# A nanobody against thioredoxin 1, mutation by mutation

A glutamate projects from a strand of Sphingobacterium thioredoxin 1, where two loops of a 121-residue nanobody converge on it. This thioredoxin is the target, and the nanobody is the binder. All structures and outcomes below are predictions from a structural model, and none has been measured.

Target sequence: MARIIKFEKNDCAPCAQVSAYLDNKGISYETINPFDEPELAVKFKVRTVPTVIVLDGEEIKHRIIGFKPEELEVAVTQ

Starting binder: QVQLVESGGALVQPGGSLRLSCAASGFTDGLNTMRWYRQAPGKEREWVAGIYKLIRLISYEDSVKGRFTISRDDARNTVYLQMNSLKPEDTAVYYCAKPNRVSYSYYIEYWGQGTQVTVSS

Co-folded model of the target and the binder:
């Protein structure tokens, strides 16, 4: 199963759009607020929300910044 | 009725060890993100460690790396924080926290009541 991180914060409309997309596809993901966990933001080089990271082992396979449904589709169907 | 209960806090000498426990109950979601935070007197609460089951990640704040170890026991629905080589600056109330999504635009962080760790000569 894909290992997916969604970097987000509360009251963020495009973050909610990403959540709706992933939830409607039945996709599980970790939720991280990069402003509360800056060490993880540095590790994954995340500066803005929403950012979706798809992992393969220790490697970042996909990075989707913002709500981009075409990019999300590619990342979650591989 | 969701609940997080920390335990294991004590007074120890510098160089000593403690194991903290965080028992979770009433959560029906299989998502198991658990974090430890601490708050020293007169300071803001700071993140210490996190365990992120879905992505198989464990992460630590720099000052505790190599001394603290987070682990989980799924059968007991409990997360542990093993603290070795304790220093006076580790003195704090330690809290565990677990997020829960309530809508697409909002999640709530649930917190335990904390357990006091005091490192003093």
């Amino acid at each position: 199963m894909a290992r997916i991180i969604k970097f987000e914060k509360n009251d963020c409309a495009p973050c909610a759009q990403v959540s709706a997309y992933l939830d409607n596809k039945g996709i599980s993901y970790e939720t991280i607020n990069p402003f509360d966990e800056p060490e993880l933001a540095v590790k994954f080089k995340v500066r803005t929300v929403p950012t979706v990271i798809v992992l393969d082992g220790e490697e970042i396979k996909h990075r989707i910044i913002g709500f981009k449904p075409e990019e999300l589709e590619v990342a979650v169907t591989q | 009725q969701v609940q997080l209960v920390e335990s294991g806090g004590a007074l120890v000498q510098p160089g000593g060890s403690l194991r903290l426990s965080c028992a979770a109950s009433g959560f029906t979601d299989g998502l198991n993100t658990m974090r430890w935070y601490r708050q020293a007197p007169g300071k803001e609460r700071e993140w210490v460690a996190g365990i992120y089951k879905l992505i198989r990640l464990i992460s630590y704040e720099d000052s505790v790396k190599g001394r603290f170890t987070i682990s989980r026991d799924d059968a007991r629905n409990t997360v542990y924080l093993q603290m070795n080589s304790l220093k006076p600056e580790d003195t704090a109330v330690y809290y565990c926290a677990k997020p829960n999504r309530v809508s697409y635009s909002y999640y709530i962080e649930y917190w335990g009541q904390g357990t006091q760790v005091t490192v003093s000569s």

Numbering runs sequentially along each chain, without an antibody scheme. The glutamate is target Glu30, met by the binder's CDR1 and CDR2 loops. CDR3 covers the target loop from Glu8 to Asp11 and the neighbouring helix. Each step mutates the current lead, initially the starting binder.

## Step 1: p.Arg101Tyr

Introduced into the current lead, p.Arg101Tyr produces a large loss in predicted binding. Arg101 in CDR3 forms a salt bridge with target Glu8, despite lying near the positive target Lys6. The tyrosine variant cannot be placed reliably on the target, so loss of the charge pair is only a plausible explanation.

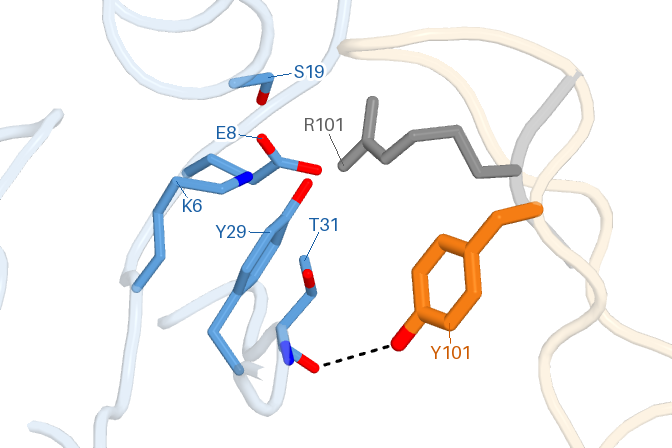
The p.Arg101Tyr site, with the old side chain gray, the new one orange, and target Lys6, Glu8 and their neighbours blue. In every panel, a dashed line is a polar contact in that particular model; a bond that most other predictions lack is treated as absent in the text.

## Step 2: p.Tyr52Trp + p.Arg56Lys

With p.Tyr52Trp + p.Arg56Lys, modelled binding comes out about equal to the current lead's. In CDR2, tryptophan keeps the tyrosine's packing against target Glu30, Ile32, Glu37 and Leu40. Its hydrogen bond to target Glu37 is gone, but framework Tyr37 gains one, perhaps compensating. Lysine, like arginine, rests a positive side chain against target Arg3. Neither mutation is kept.

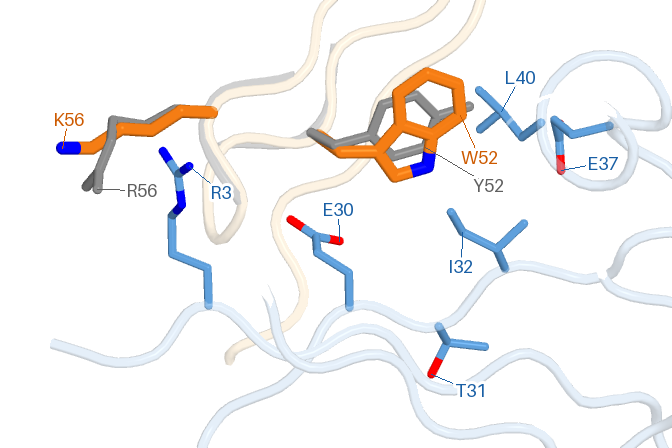
The p.Tyr52Trp + p.Arg56Lys sites with target Arg3, Glu30, Ile32, Glu37 and Leu40.

## Step 3: p.Arg56Gly

Set against the current lead, the p.Arg56Gly variant is indistinguishable in predicted binding. Glycine gives up most of the packing against target Arg3 but also removes a like charge from its vicinity, and these effects may cancel. Arginine stays.

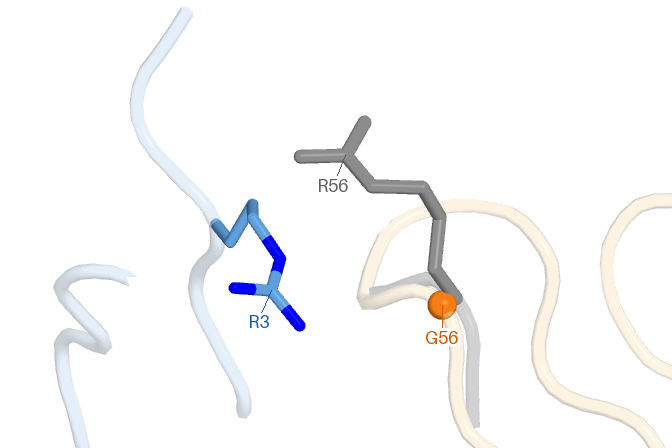
The p.Arg56Gly site beside target Arg3.

## Step 4: p.Tyr104Phe + p.Tyr106Trp

For the p.Tyr104Phe + p.Tyr106Trp variant, the computed strength of binding persists. Either ring at CDR3 position 104 lies on target Ala16, Ser19, Ala20 and Asp23, and the variant adds a backbone hydrogen bond to that serine. Binder Trp106 extends the tyrosine's contact with target Asn10 to Asp11. These aromatics appear tolerated, but neither is adopted.

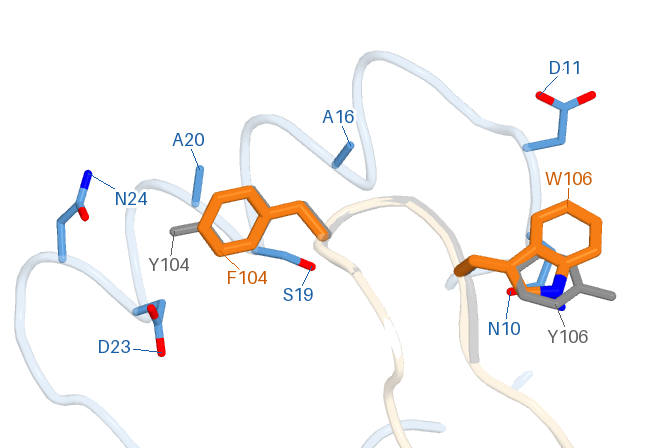
The p.Tyr104Phe + p.Tyr106Trp sites with target Asn10, Asp11, Ala16, Ser19, Ala20 and Asp23.

## Step 5: p.Leu54Ile

The predicted affinity conferred by p.Leu54Ile far exceeds that of the current lead. Both isomers nestle against target Ser28, Tyr29 and Glu30, with a backbone hydrogen bond to the glutamate. The differences lie nearby: binder Thr33 and Ile55 gain backbone hydrogen bonds to target Glu30, and Ile55 reaches target Ile4. Isoleucine branches closer to the backbone, which may settle CDR2 against these strands. The variant becomes the current lead.

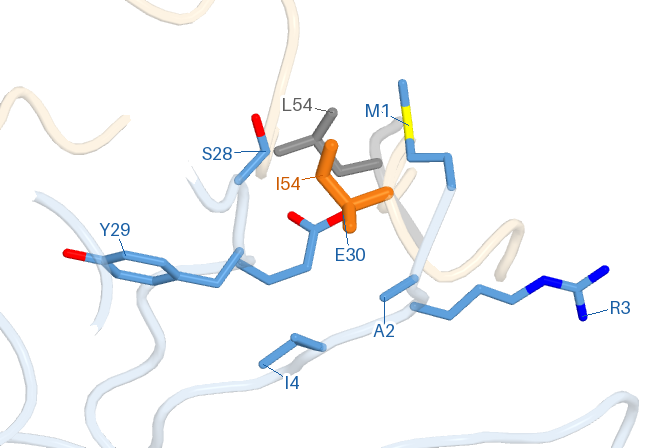
The p.Leu54Ile site with target Ile4, Ser28, Tyr29 and Glu30.

## Step 6: p.Asn100Glu

Introduced into the current lead, p.Asn100Glu produces a loss in predicted binding. Neither residue at this CDR3 position touches the target consistently. Binder Arg101 gains a hydrogen bond to target Thr31, but the new backbone bonds to target Glu30 disappear, and binder Leu57 leaves target Lys43. The effect seems indirect.

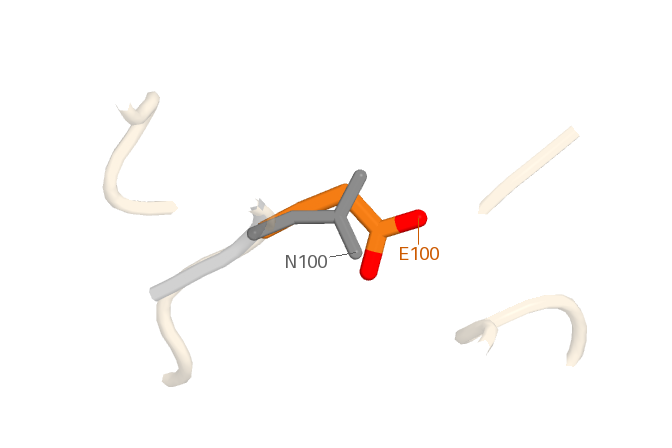
The p.Asn100Glu site, with no target residue close enough to draw.

## Step 7: p.Arg56Gly

With p.Arg56Gly, now alongside binder Ile54, modelled binding comes out weaker than for the current lead. Glycine again only grazes target Arg3, and other contacts shift as in step 6. A previously neutral mutation now carries a cost, perhaps because arginine supports the loop arrangement that came with isoleucine.

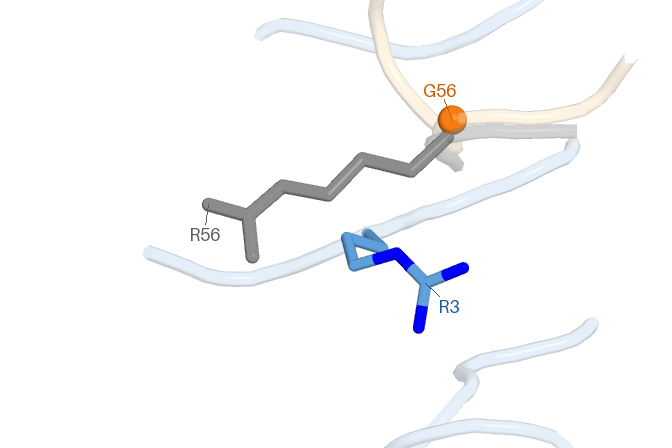
The p.Arg56Gly site and target Arg3.

## Step 8: p.Thr28Pro

Set against the current lead, the p.Thr28Pro variant is inferior in predicted binding. This CDR1 position makes no lasting target contact with either residue, yet the same links to target Glu30 and Lys43 vanish. Proline restricts the backbone and may disturb the loops from a distance.

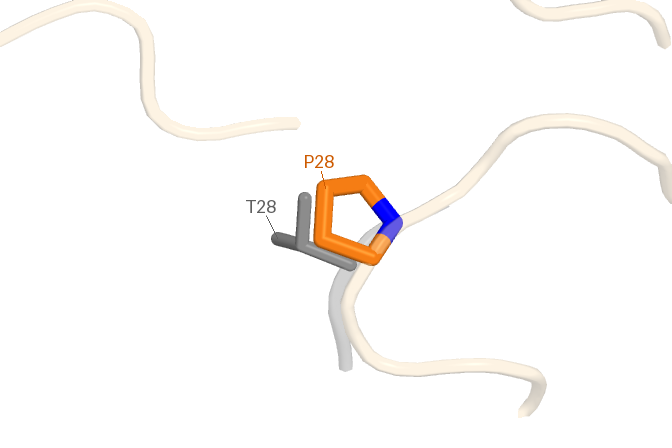
The p.Thr28Pro site, with no target residue in drawing range.

## Step 9: p.Pro99Tyr + p.Glu109Ile

For the p.Pro99Tyr + p.Glu109Ile variant, the computed strength of binding grows. In CDR3, proline's packing against target Thr31 gives way to a tyrosine hydrogen bond with target Asp36. Isoleucine brushes the same aspartate, replacing a glutamate that had no stable partner. A new hydrogen bond and less negative charge could both suit this acidic patch, so neither mutation takes sole credit.

Binder Thr33 also gains packing against target Glu30, and binder Arg35 bonds to the backbone of target Thr31. The contacts lost in steps 6 to 8 are lost here too, so their absence alone cannot dictate the outcome. Both mutations are carried forward.

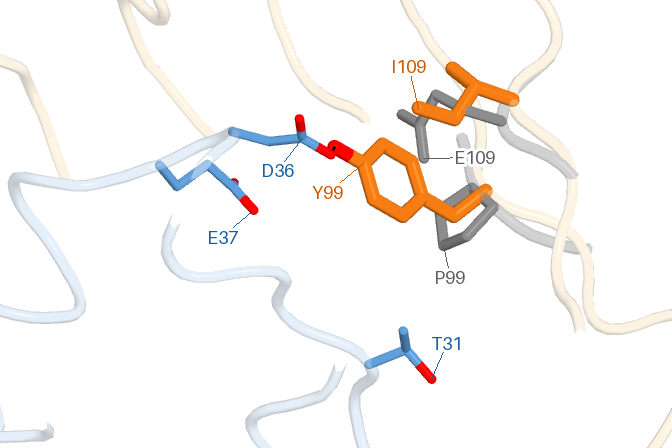
The p.Pro99Tyr + p.Glu109Ile sites with target Thr31, Asp36 and Glu37.

## Step 10: p.Arg101Tyr + p.Tyr107Gln

The predicted affinity conferred by p.Arg101Tyr + p.Tyr107Gln trails far behind the current lead's. Binder Tyr101 hydrogen-bonds to target Ser19 and Tyr29 but cannot form arginine's salt bridge to target Glu8. Binder Gln107 retains only target Thr31, surrendering the tyrosine's packing along target Glu8 to Asn10 and its hydrogen bonds to Asn10 and Asn33. Step 1 suggests that losing arginine could suffice, leaving glutamine's share unknown.

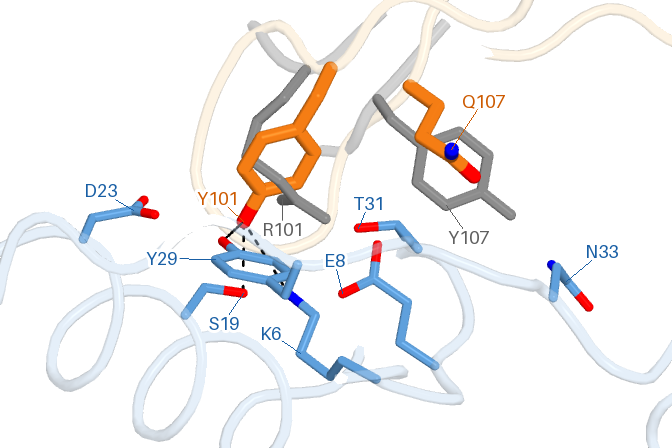
The p.Arg101Tyr + p.Tyr107Gln sites with target Glu8, Ser19, Tyr29, Thr31 and Asn33.

## Step 11: p.Ile54Gln

Introduced into the current lead, p.Ile54Gln produces a large loss in predicted binding. Glutamine merely skims target Ser28 to Glu30, where isoleucine fits closely, and the backbone bond to Glu30 goes. A flexible polar side chain appears to be a poor substitute for a compact hydrophobic one here.

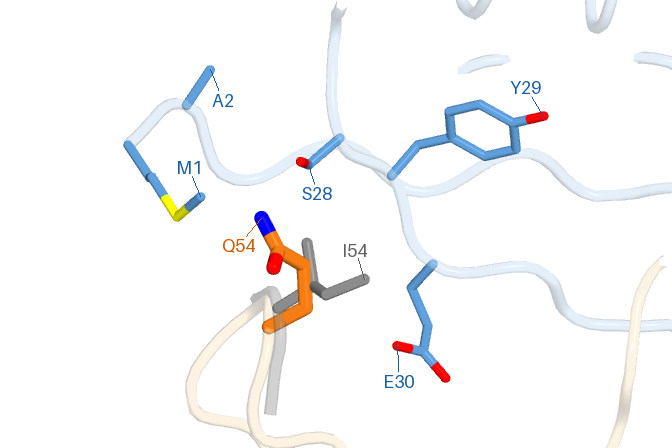
The p.Ile54Gln site with target Ser28, Tyr29 and Glu30.

## Step 12: p.Ile108Lys

With p.Ile108Lys, modelled binding comes out stronger than for the current lead. Neither side chain at this CDR3 position engages the target steadily, and framework Trp47 loses a hydrogen bond to target Glu37. The contacts do not explain the gain. The variant becomes the current lead.

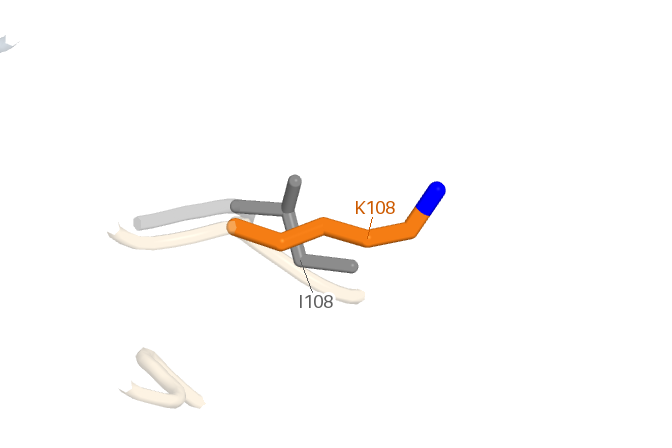
The p.Ile108Lys site, with no target residue near enough to show.

## Step 13: p.Tyr106Gly

Set against the current lead, the p.Tyr106Gly variant is inferior in predicted binding. Little contact with target Asn10 survives, and binder Ser105 loses its backbone-to-backbone hydrogen bond with target Asp11. Since tryptophan is tolerated in step 4, an aromatic residue here probably both packs and steadies CDR3.

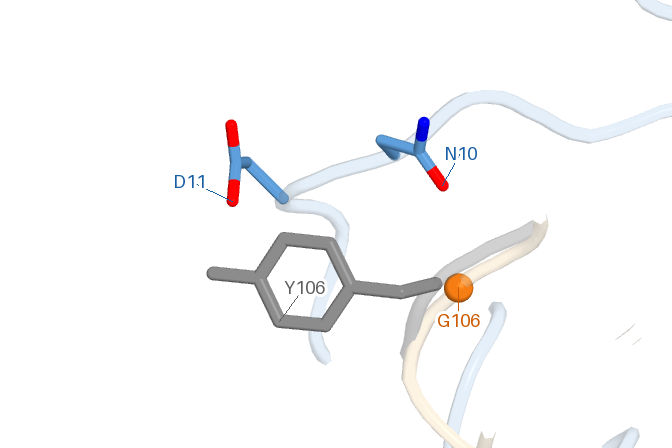
The p.Tyr106Gly site with target Asn10 and Asp11.

## Step 14: p.Tyr52Arg

For the p.Tyr52Arg variant, the computed strength of binding shrinks sharply. No dependable arrangement of the complex emerges. Arginine might seem suited to target Glu30 and Glu37, but tyrosine, like tryptophan in step 2, also covers the hydrophobic target Ile32 and Leu40. A ring probably matters more here than complementary charge.

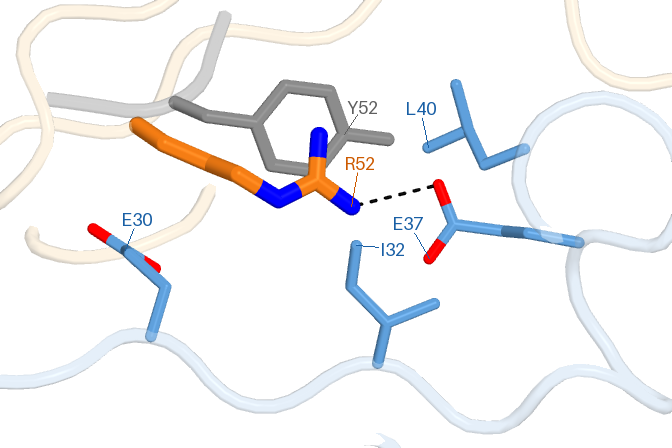
The p.Tyr52Arg site with target Glu30, Ile32, Glu37 and Leu40.

## Step 15: p.Ile109Tyr

The predicted affinity conferred by p.Ile109Tyr trails that of the current lead. Tyrosine packs against and hydrogen-bonds to target Asp36, which isoleucine scarcely reaches. However, binder Tyr99 loses its own bond to that aspartate, and binder Arg101 switches its salt bridge from target Glu8 to Asp23. The new contact apparently displaces more useful ones.

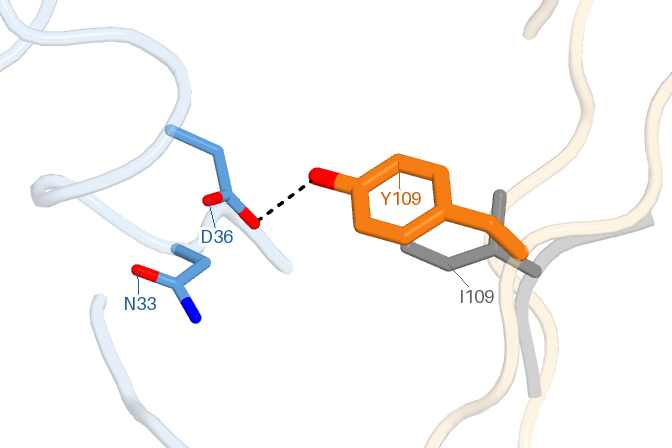
The p.Ile109Tyr site with target Asn33 and Asp36.

## Step 16: p.Ile54Asn + p.Tyr107Leu

Introduced into the current lead, p.Ile54Asn + p.Tyr107Leu produces a large loss in predicted binding. The variant's placement is too uncertain to assign contacts. Asparagine makes the residue facing target Ser28 to Glu30 polar, echoing step 11, while leucine removes the tyrosine that lines the target loop and bonds to target Asn33. Either or both could be responsible.

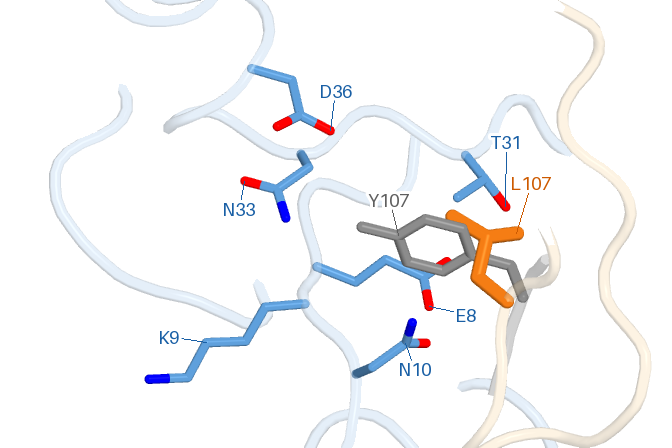
The p.Tyr107Leu site, with the variant overlaid on the earlier design's pose, beside target Glu8, Lys9, Asn10, Thr31 and Asn33.

## Step 17: p.Tyr99Glu

With p.Tyr99Glu, modelled binding comes out far weaker than for the current lead. Glutamate trades the hydrogen bond to target Asp36 for one to target Thr31 and brings negative charge near target Glu8. CDR2 also loses packing against target Ile4, Glu30 and Phe44, suggesting that repulsion unsettles the wider interface.

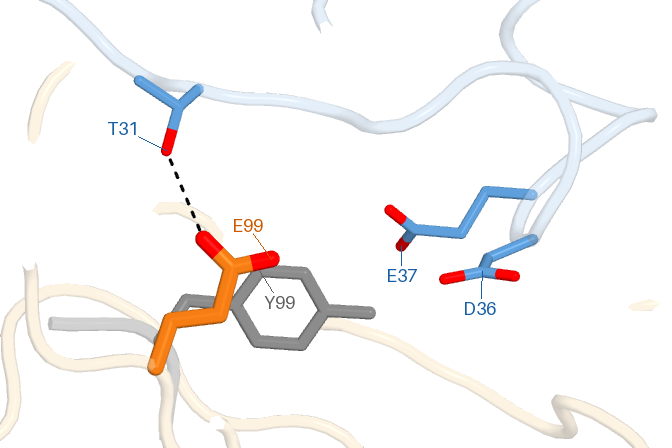
The p.Tyr99Glu site with target Thr31, Asp36 and Glu37.

## The final design: p.Leu54Ile + p.Pro99Tyr + p.Ile108Lys + p.Glu109Ile

The best design overall is the lead from step 12. Its interface is modelled with confidence, and its predicted binding is far better than the starting binder's.

Final sequence: QVQLVESGGALVQPGGSLRLSCAASGFTDGLNTMRWYRQAPGKEREWVAGIYKIIRLISYEDSVKGRFTISRDDARNTVYLQMNSLKPEDTAVYYCAKYNRVSYSYYKIYWGQGTQVTVSS

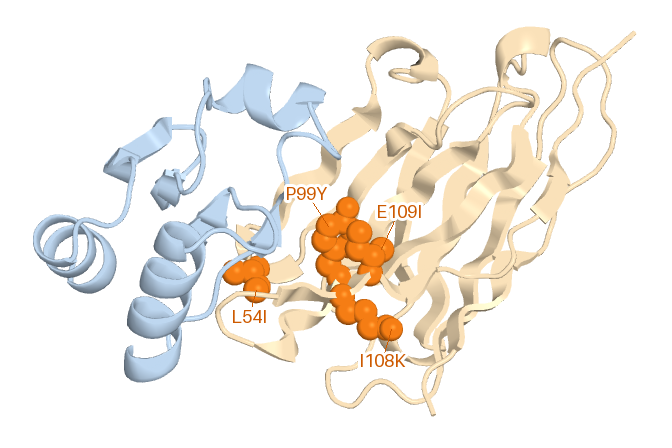
The final complex, with the target pale blue, the binder pale orange and the mutated side chains as orange spheres.

## What this target wants

In CDR2, the predictions favor an aromatic ring at position 52 over target Ile32 and Leu40, and isoleucine at 54 beside target Glu30, with Arg56 retained. In CDR3, they favor arginine at 101 for target Glu8 and aromatics at 104, 106 and probably 107, along the target's helix and loop. They also favor tyrosine at 99 together with isoleucine at 109, near target Asp36, and lysine at 108 for reasons that remain unclear.

They disfavor acidic residues at binder positions 99 and 100, polar amides at 54, arginine at 52, glycine at 106 and proline at 28. They also weigh against tyrosine at 109, where an added contact comes at the expense of existing ones.